A phenylalanine sits in a loop near the N terminus of our target, bacterial mannose-6-phosphate isomerase, its aromatic ring a possible partner for a nanobody. Every structure and binding effect described here is inferred by computation, and none has been observed.

Target sequence: MISGRRGCSFFTPVNYSQQLAYMHHPVGKIIESHLHEPVPREVIYTQEVLLVKRGKLRVDFYDDSQRFLESRILSGGDVILLASGGHGFEVLEEVEMIEVKQGPYAGDQDKTRFNGVSTEDGN

Starting nanobody: QVQLVESGGGSVQAGGSLRLSCAASGSTSGILVMGWFRQAPGKEREGVAALITAFGTTYYADSVKGRFTVSLDNAKNTVYLQMNSLKPEDTALYYCAATGILIISKELLQPYQYWGQGTQVTVSA

Computed backbone of the complex, before any changes:
Amino acid sequence: MISGRRGCSFFTPVNYSQQLAYMHHPVGKIIESHLHEPVPREVIYTQEVLLVKRGKLRVDFYDDSQRFLESRILSGGDVILLASGGHGFEVLEEVEMIEVKQGPYAGDQDKTRFNGVSTEDGN
Amino acid sequence: QVQLVESGGGSVQAGGSLRLSCAASGSTSGILVMGWFRQAPGKEREGVAALITAFGTTYYADSVKGRFTVSLDNAKNTVYLQMNSLKPEDTALYYCAATGILIISKELLQPYQYWGQGTQVTVSA
């Protein structure tokens, strides 16, 4: 099990196009005011973060050859980074979630669709 | 595609130490988490330790905390499990695992995409 800790927990390599950290700070903590300057970056992979606010979401994981690996059921408070491999979803209980995804938006140009466990009859 | 090869298993008497190694090869730049698992005969596979590769943050099962240390050598793409104060209950087949999938949860284990073949650790009384 991987969970956040007091202070700031960083989870992603510095070269990932999607950066993810967990922050747990006490009352009175000050983060110094700052702004970000433009920095050119090269982005190749579409990476995304899902935060499940409530409900139940089954996530099915696949390897790079589109073979099914396993599933997990996410619920309120769970966060997932989808940086590599294949995945599919099924809503098991009405879900509210936030998606943060690498931009700019590319339509369907950044994905390959395939038949997974949720689209097969279970023969 | 990632291949994981464990080494360093063997037999030791209780109170002894062993160091397991797991060498990763292939497309390793996508790995976010590396971990160690073990399975004793007749028991379910259980998580032992995990390491977040970016910054070396570690997580341990309660049964090994304070005795086992997981570490990473980025230059060699190799994760280690230093096992000290070994007990007969630590006897198991030890697996290295890796994934580019990260779930932050108090309850869920990571879904590991890649697994080694395992290395046997036997601790005699």

Numbering is sequential along each chain, and residues belong to the binder unless marked as the target's. The baseline is the best design so far.

## Trial 1: CDR3

What follows from methionine in place of Ile104, glutamate of Leu108, leucine of Pro111 and arginine of Tyr112?

The set is predicted to be neutral, so the start remains the baseline. Neither design docks convincingly, leaving no contacts to compare.

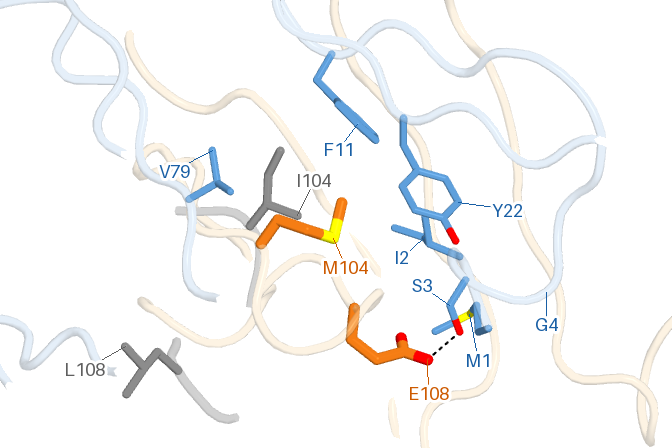
Met104 and Glu108 are shown with target Met1, Phe11 and Val79, with old side chains gray, new ones orange and target residues blue. Each close-up shows one of several predicted models, with close polar atoms joined by dashes; the text counts only contacts that most of the models share.

## Trial 2: CDR2 and CDR3

How do isoleucine in place of Phe55 and tyrosine in place of Leu102 fare?

They are inferior by the score and are dropped. With both poses uncertain, contacts cannot explain why.

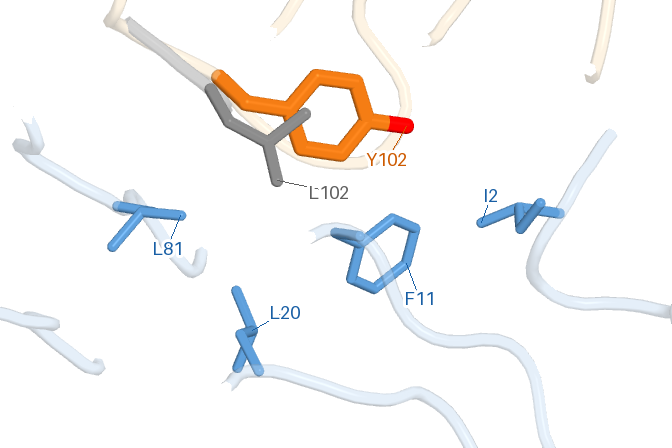
Tyrosine replaces Leu102, shown with target Ile2, Phe11 and Leu81.

## Trial 3: CDR1 and CDR3

What about isoleucine in place of Leu32, lysine of Leu109, valine of Pro111 and isoleucine of Gln113?

This is a predicted gain and the new baseline. A credible pose emerges: Ile32 meets target Pro13 and Tyr16, Val111 rests on target Phe61, Glu70 and Arg72, and Ile113 touches target Asp63 and Leu69. The Lys109 backbone hydrogen-bonds to target Arg72. Removing proline may let CDR3 settle, but no substitution is isolated.

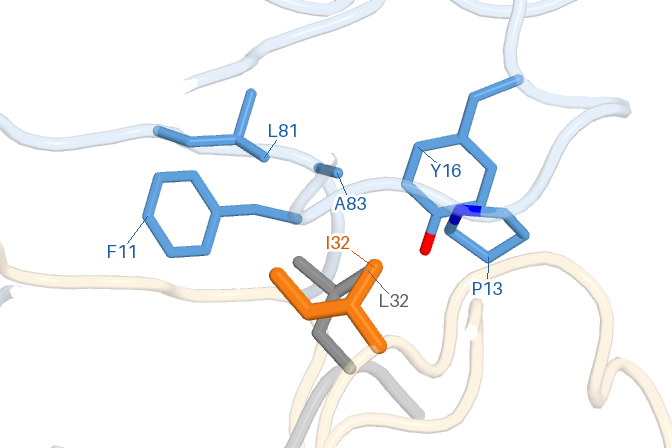
Isoleucine replaces Leu32 near target Pro13 and Tyr16.

## Trial 4: CDR1

What comes of arginine in place of Ser29 and isoleucine in place of Gly30?

The pair is predicted to be beneficial and is kept. Arg29 trades a backbone hydrogen bond to target Tyr16 for contact with target Tyr45. Position 30 retains its backbone bond to target Tyr16 and adds packing against target Ser84, plausibly filling space that glycine leaves empty.

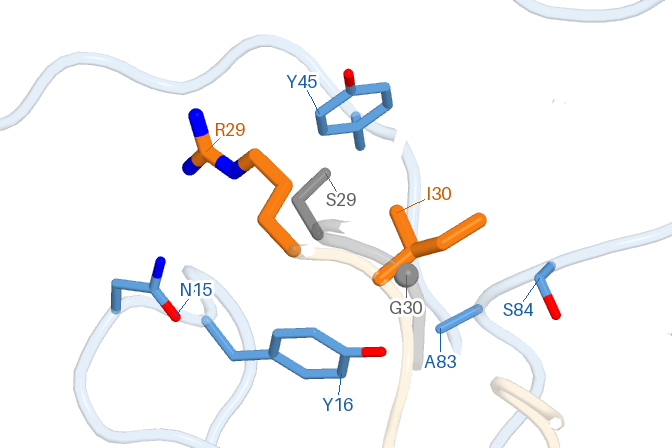
The new Arg29 and Ile30 appear with target Tyr16, Tyr45 and Ser84.

## Trial 5: CDR1 and CDR3

How does the design respond to leucine in place of both Ile30 and Ile32, histidine of Leu108 and proline of Val111?

With a predicted loss, so the baseline stands. Both leucines broaden their contacts, and Pro111 keeps valine's partners. His108 leaves target Leu74 for target Met1. Giving up that nonpolar contact may matter, though the contacts offer no clear explanation.

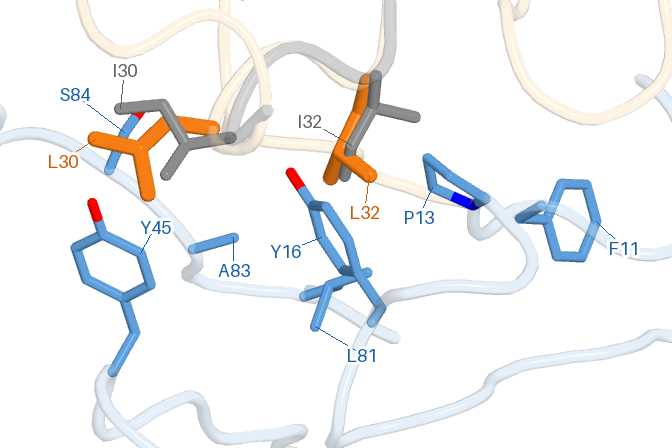
Leucines replace Ile30 and Ile32 near target Tyr16, Tyr45 and Leu81.

## Trial 6: CDR2

What do isoleucine in place of Phe55 and alanine in place of Tyr59 do?

The variant is superior by the score and becomes the baseline. Ile55 reaches target Phe11 as well as Phe10. Ala59 lies against target Met1, which tyrosine only grazes, and Ile52 joins it. Smaller side chains may let CDR2 approach more closely.

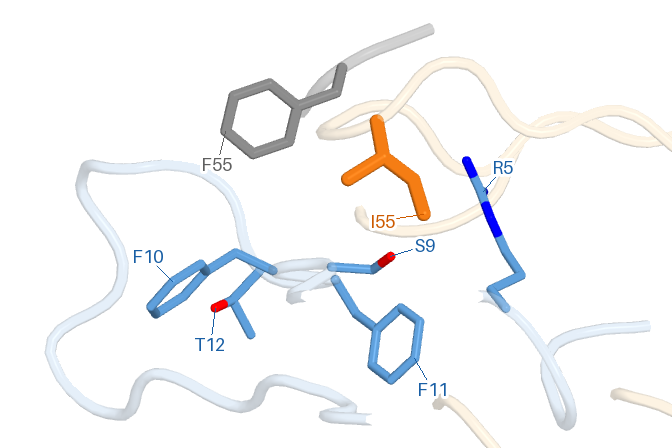
Isoleucine replaces Phe55 beside target Phe10 and Phe11.

## Trial 7: CDR1 and CDR3

What happens with serine in place of Arg29 and tyrosine in place of Leu102?

A predicted gain results, and both carry forward. Ser29 hydrogen-bonds to target Asn15, where arginine makes only glancing contact. Tyr102 preserves backbone pairing with target Leu81 and packing on target Phe11, and adds target Ile2. The baseline now contains both substitutions from trial 2, suggesting that their value depends on context.

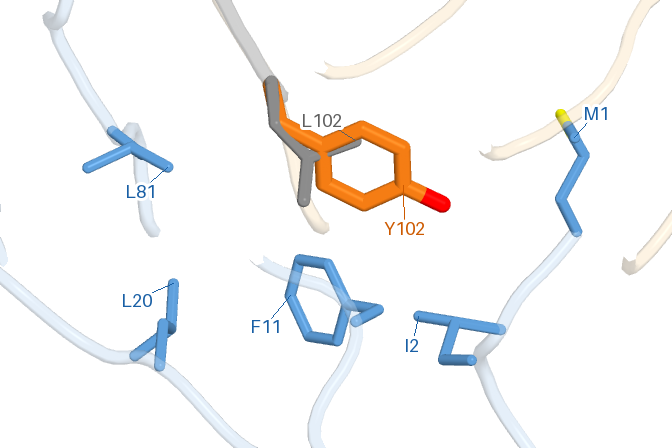
Tyrosine replaces Leu102 among target Ile2, Phe11 and Leu81.

## Trial 8: All three loops

What is the effect of valine in place of Ile31, leucine of Ala59, glycine of Tyr102 and valine of Leu108?

It is a large predicted loss, and none is kept. Gly102 still pairs with the target backbone but has no ring to cover target Ile2 and Phe11. Leu59 loses target Met1, Val108 loses target Leu74, and Val31 stays peripheral. Reduced hydrophobic burial is a likely cause.

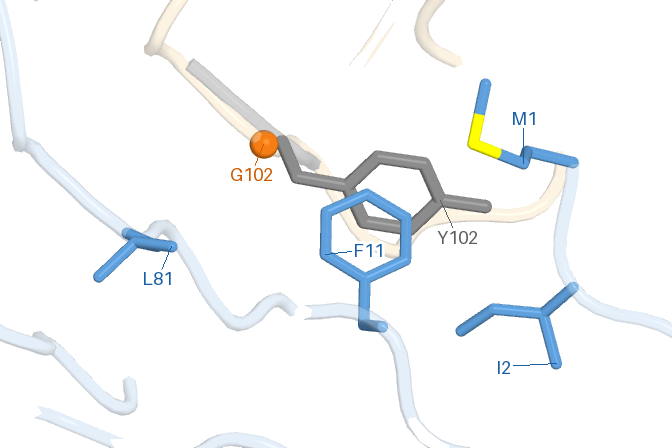
Glycine replaces Tyr102 near target Ile2, Phe11 and Leu81.

## Trial 9: All three loops

How do threonine in place of Ile32, serine of Ala54, arginine of Ser105 and tyrosine of Leu108 compare?

They are far inferior by the score and are discarded. Ser54 hydrogen-bonds to the target backbone, Arg105 forms a salt bridge with target Asp78, and Tyr108 bonds to target Arg72 but leaves target Leu74. Meanwhile positions 32, 52, 54 and 55 stop packing against target Phe11. The new polar bonds apparently cannot compensate.

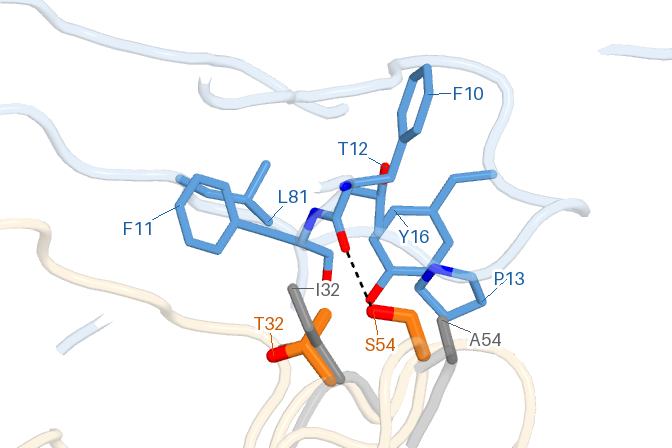
The new Thr32 and Ser54 appear with target Phe10, Phe11 and Tyr16.

## Trial 10: CDR1

What about leucine in place of Ile31 and tyrosine in place of Ile32?

The pair is predicted to be deleterious and is dropped. Leu31 gains a backbone bond to target Tyr16, while Tyr32 spreads toward target Leu81, Ala83 and Gln47 but leaves target Phe11. Ser29 and Ile30 lose their hydrogen bonds, suggesting that the added bulk shifts CDR1.

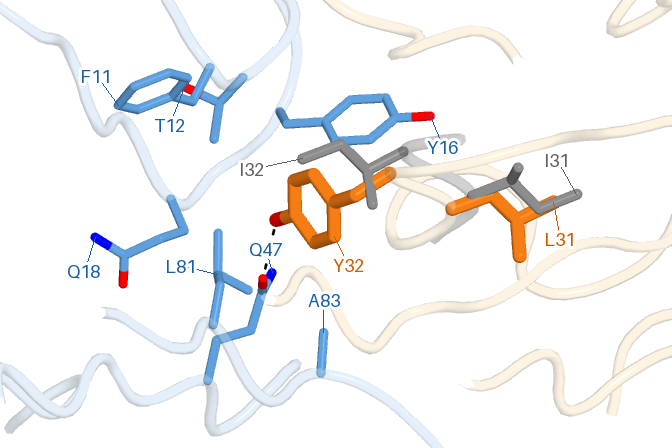
The new Leu31 and Tyr32 appear with target Tyr16, Gln47 and Leu81.

## Trial 11: CDR2 and CDR3

What follows from lysine in place of Ile55 and tryptophan in place of Leu108?

A large predicted loss leaves the baseline unchanged. Lys55 gives up target Phe11, neighboring CDR2 residues release target Met1, and Trp108 finds no lasting partner after leaving target Arg72 and Leu74. Charge may suit the first site poorly, and bulk the second.

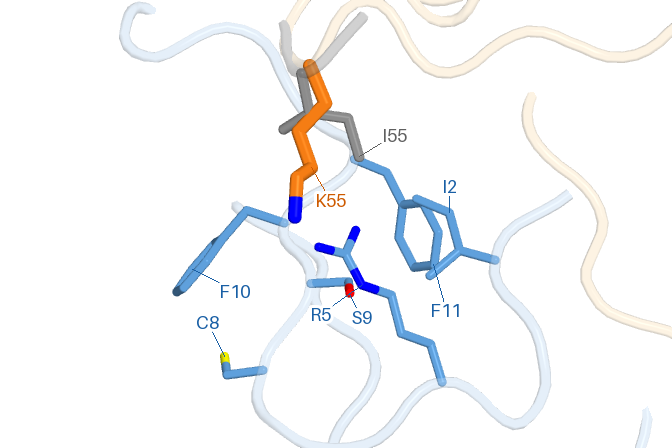
Lysine replaces Ile55 near target Ser9, Phe10 and Phe11.

## Trial 12: All three loops

How do phenylalanine in place of Ile31, tryptophan of Ile55, tyrosine of Lys109 and lysine of Gln110 fare?

They are predicted to be strongly deleterious and are not kept. The baseline holds target Phe11 through Ile55 and target Arg72 through the backbone at 109 and 110, but the variant cannot be placed reliably. Crowding by the new rings is only a guess.

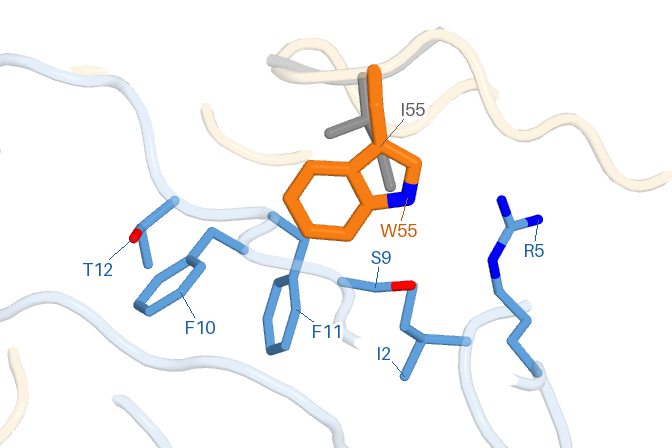
Tryptophan replaces Ile55 near target Phe10 and Phe11, with the variant laid onto the earlier pose.

## Trial 13: CDR2 and CDR3

What comes of valine in place of Ile52 and leucine in place of Ile101?

The variant is far inferior by the score and is set aside. The shorter Val52 loses target Ile2. Leu101 keeps target Phe61 and Leu82 but loses target Ile80. Both remain hydrophobic, so reach and branching seem to matter.

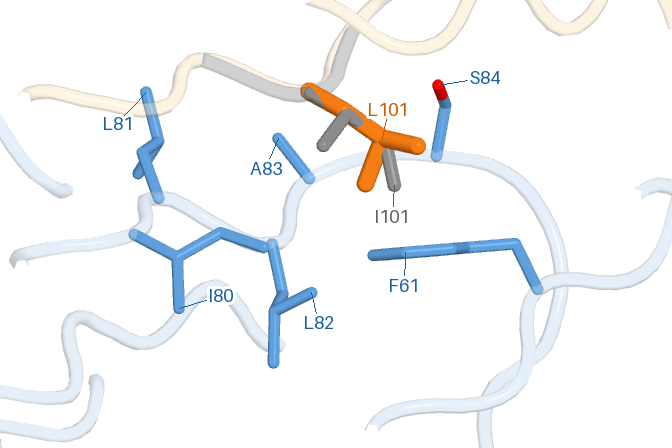
Leucine replaces Ile101 among target Phe61, Ile80 and Leu82.

## Trial 14: CDR2 and CDR3

What do glycine in place of Thr53 and isoleucine in place of Gln110 do?

They bring a large predicted loss and are dropped. Local contacts explain little: Thr53 only brushes target Pro13, and Ile110 retains the backbone bond to target Arg72. Ser29 and Ile32 lose partners, hinting at an indirect shift of the loops.

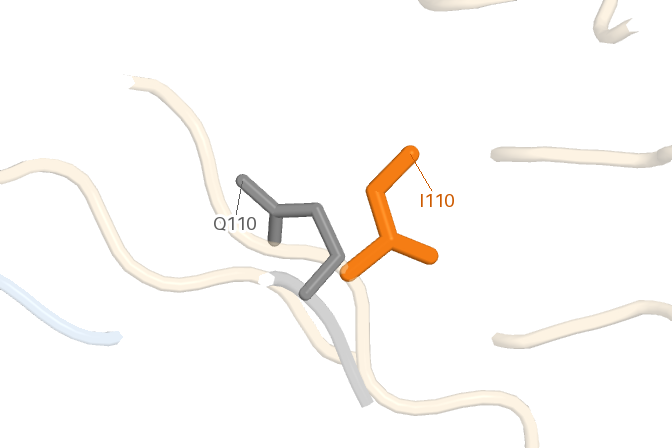
Isoleucine replaces Gln110, with no target residue close enough to draw.

## Trial 15: CDR1 and CDR3

What happens with glycine in place of Ser29 and tryptophan in place of Tyr102?

The result is inferior by the score, so the baseline stays. Gly29 lacks the hydroxyl to bond with target Asn15. Trp102 keeps its backbone pairing and target Phe11 but packs against target Leu81 instead of Ile2. CDR2 also loses target Met1, perhaps displaced by the larger ring.

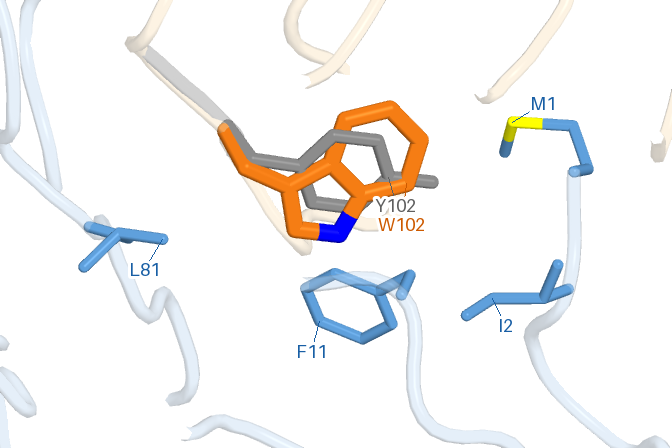
Tryptophan replaces Tyr102 near target Met1, Phe11 and Leu81.

## Trial 16: CDR3

How do threonine in place of Ser105 and tyrosine in place of Leu108 compare?

The predicted loss is large, and neither is kept. Thr105 touches target Asp78 without serine's hydrogen bond. Tyr108 abandons target Arg72 and Leu74 and merely skims the target's N terminus. Either change could unsettle this stretch of CDR3.

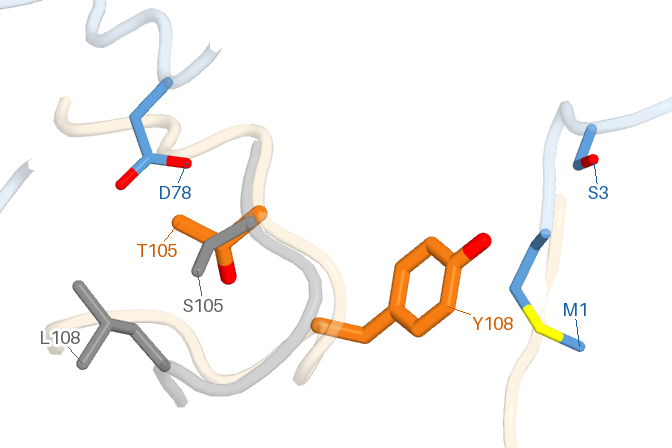
Thr105 and Tyr108 appear with target Met1, Ser3 and Asp78, with the old binder laid onto the new pose.

## Trial 17: CDR2 and CDR3

What is the effect of valine in place of Ala50 and serine in place of Ile104?

The pair is predicted to be strongly deleterious and is discarded. Ser104 keeps the backbone pairing with target Val79 and adds a hydrogen bond, but Val50, Ile52 and Ala59 all lose target Met1. Disturbed packing around that methionine may outweigh the added bond.

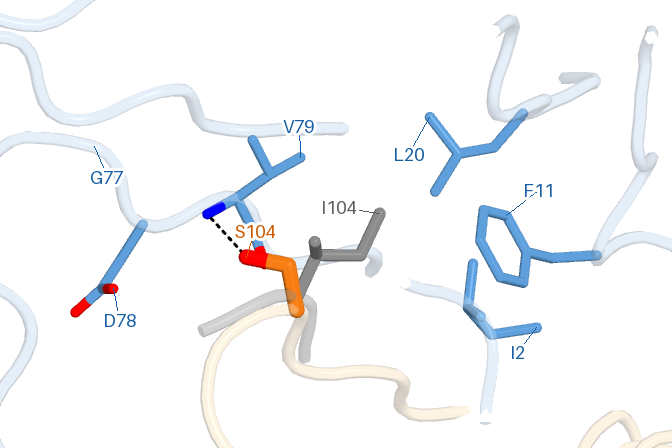
Serine replaces Ile104 near target Asp78 and Val79.

## What the target wants

The best design comes from trial 7 and is far superior to the start by the score. It carries the new Ile30, Ile32, Ile55, Ala59, Tyr102, Lys109, Val111 and Ile113.

Final sequence: QVQLVESGGGSVQAGGSLRLSCAASGSTSIIIVMGWFRQAPGKEREGVAALITAIGTTAYADSVKGRFTVSLDNAKNTVYLQMNSLKPEDTALYYCAATGIYIISKELKQVYIYWGQGTQVTVSA

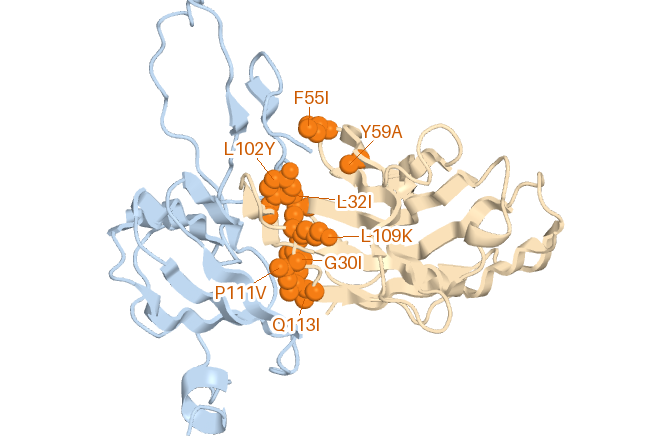
The final complex shows the target pale blue, the binder pale orange and the side chains changed from the start as orange spheres.

The predictions favor a CDR3 whose backbone at 100, 102 and 104 pairs with target Ala83, Leu81 and Val79. Around that pairing they favor aliphatic side chains: Ile101 and Val111 on target Phe61, Ile103 on target Ile80, Leu108 on target Leu74 and Ile113 on target Leu69.

They also favor enclosing target Phe11 with Ile32, Ile52, Ala54, Ile55 and the Tyr102 ring, while alanines at 50 and 59 accommodate target Met1. Serines at 29 and 105 supply hydrogen bonds to target Asn15 and Asp78.

Because substitutions come in groups, each positional preference is an inference. With that caution, the predictions disfavor rings at 108, charge or bulk at 55, glycine or tryptophan at 102, and polar bonds gained at the expense of hydrophobic packing.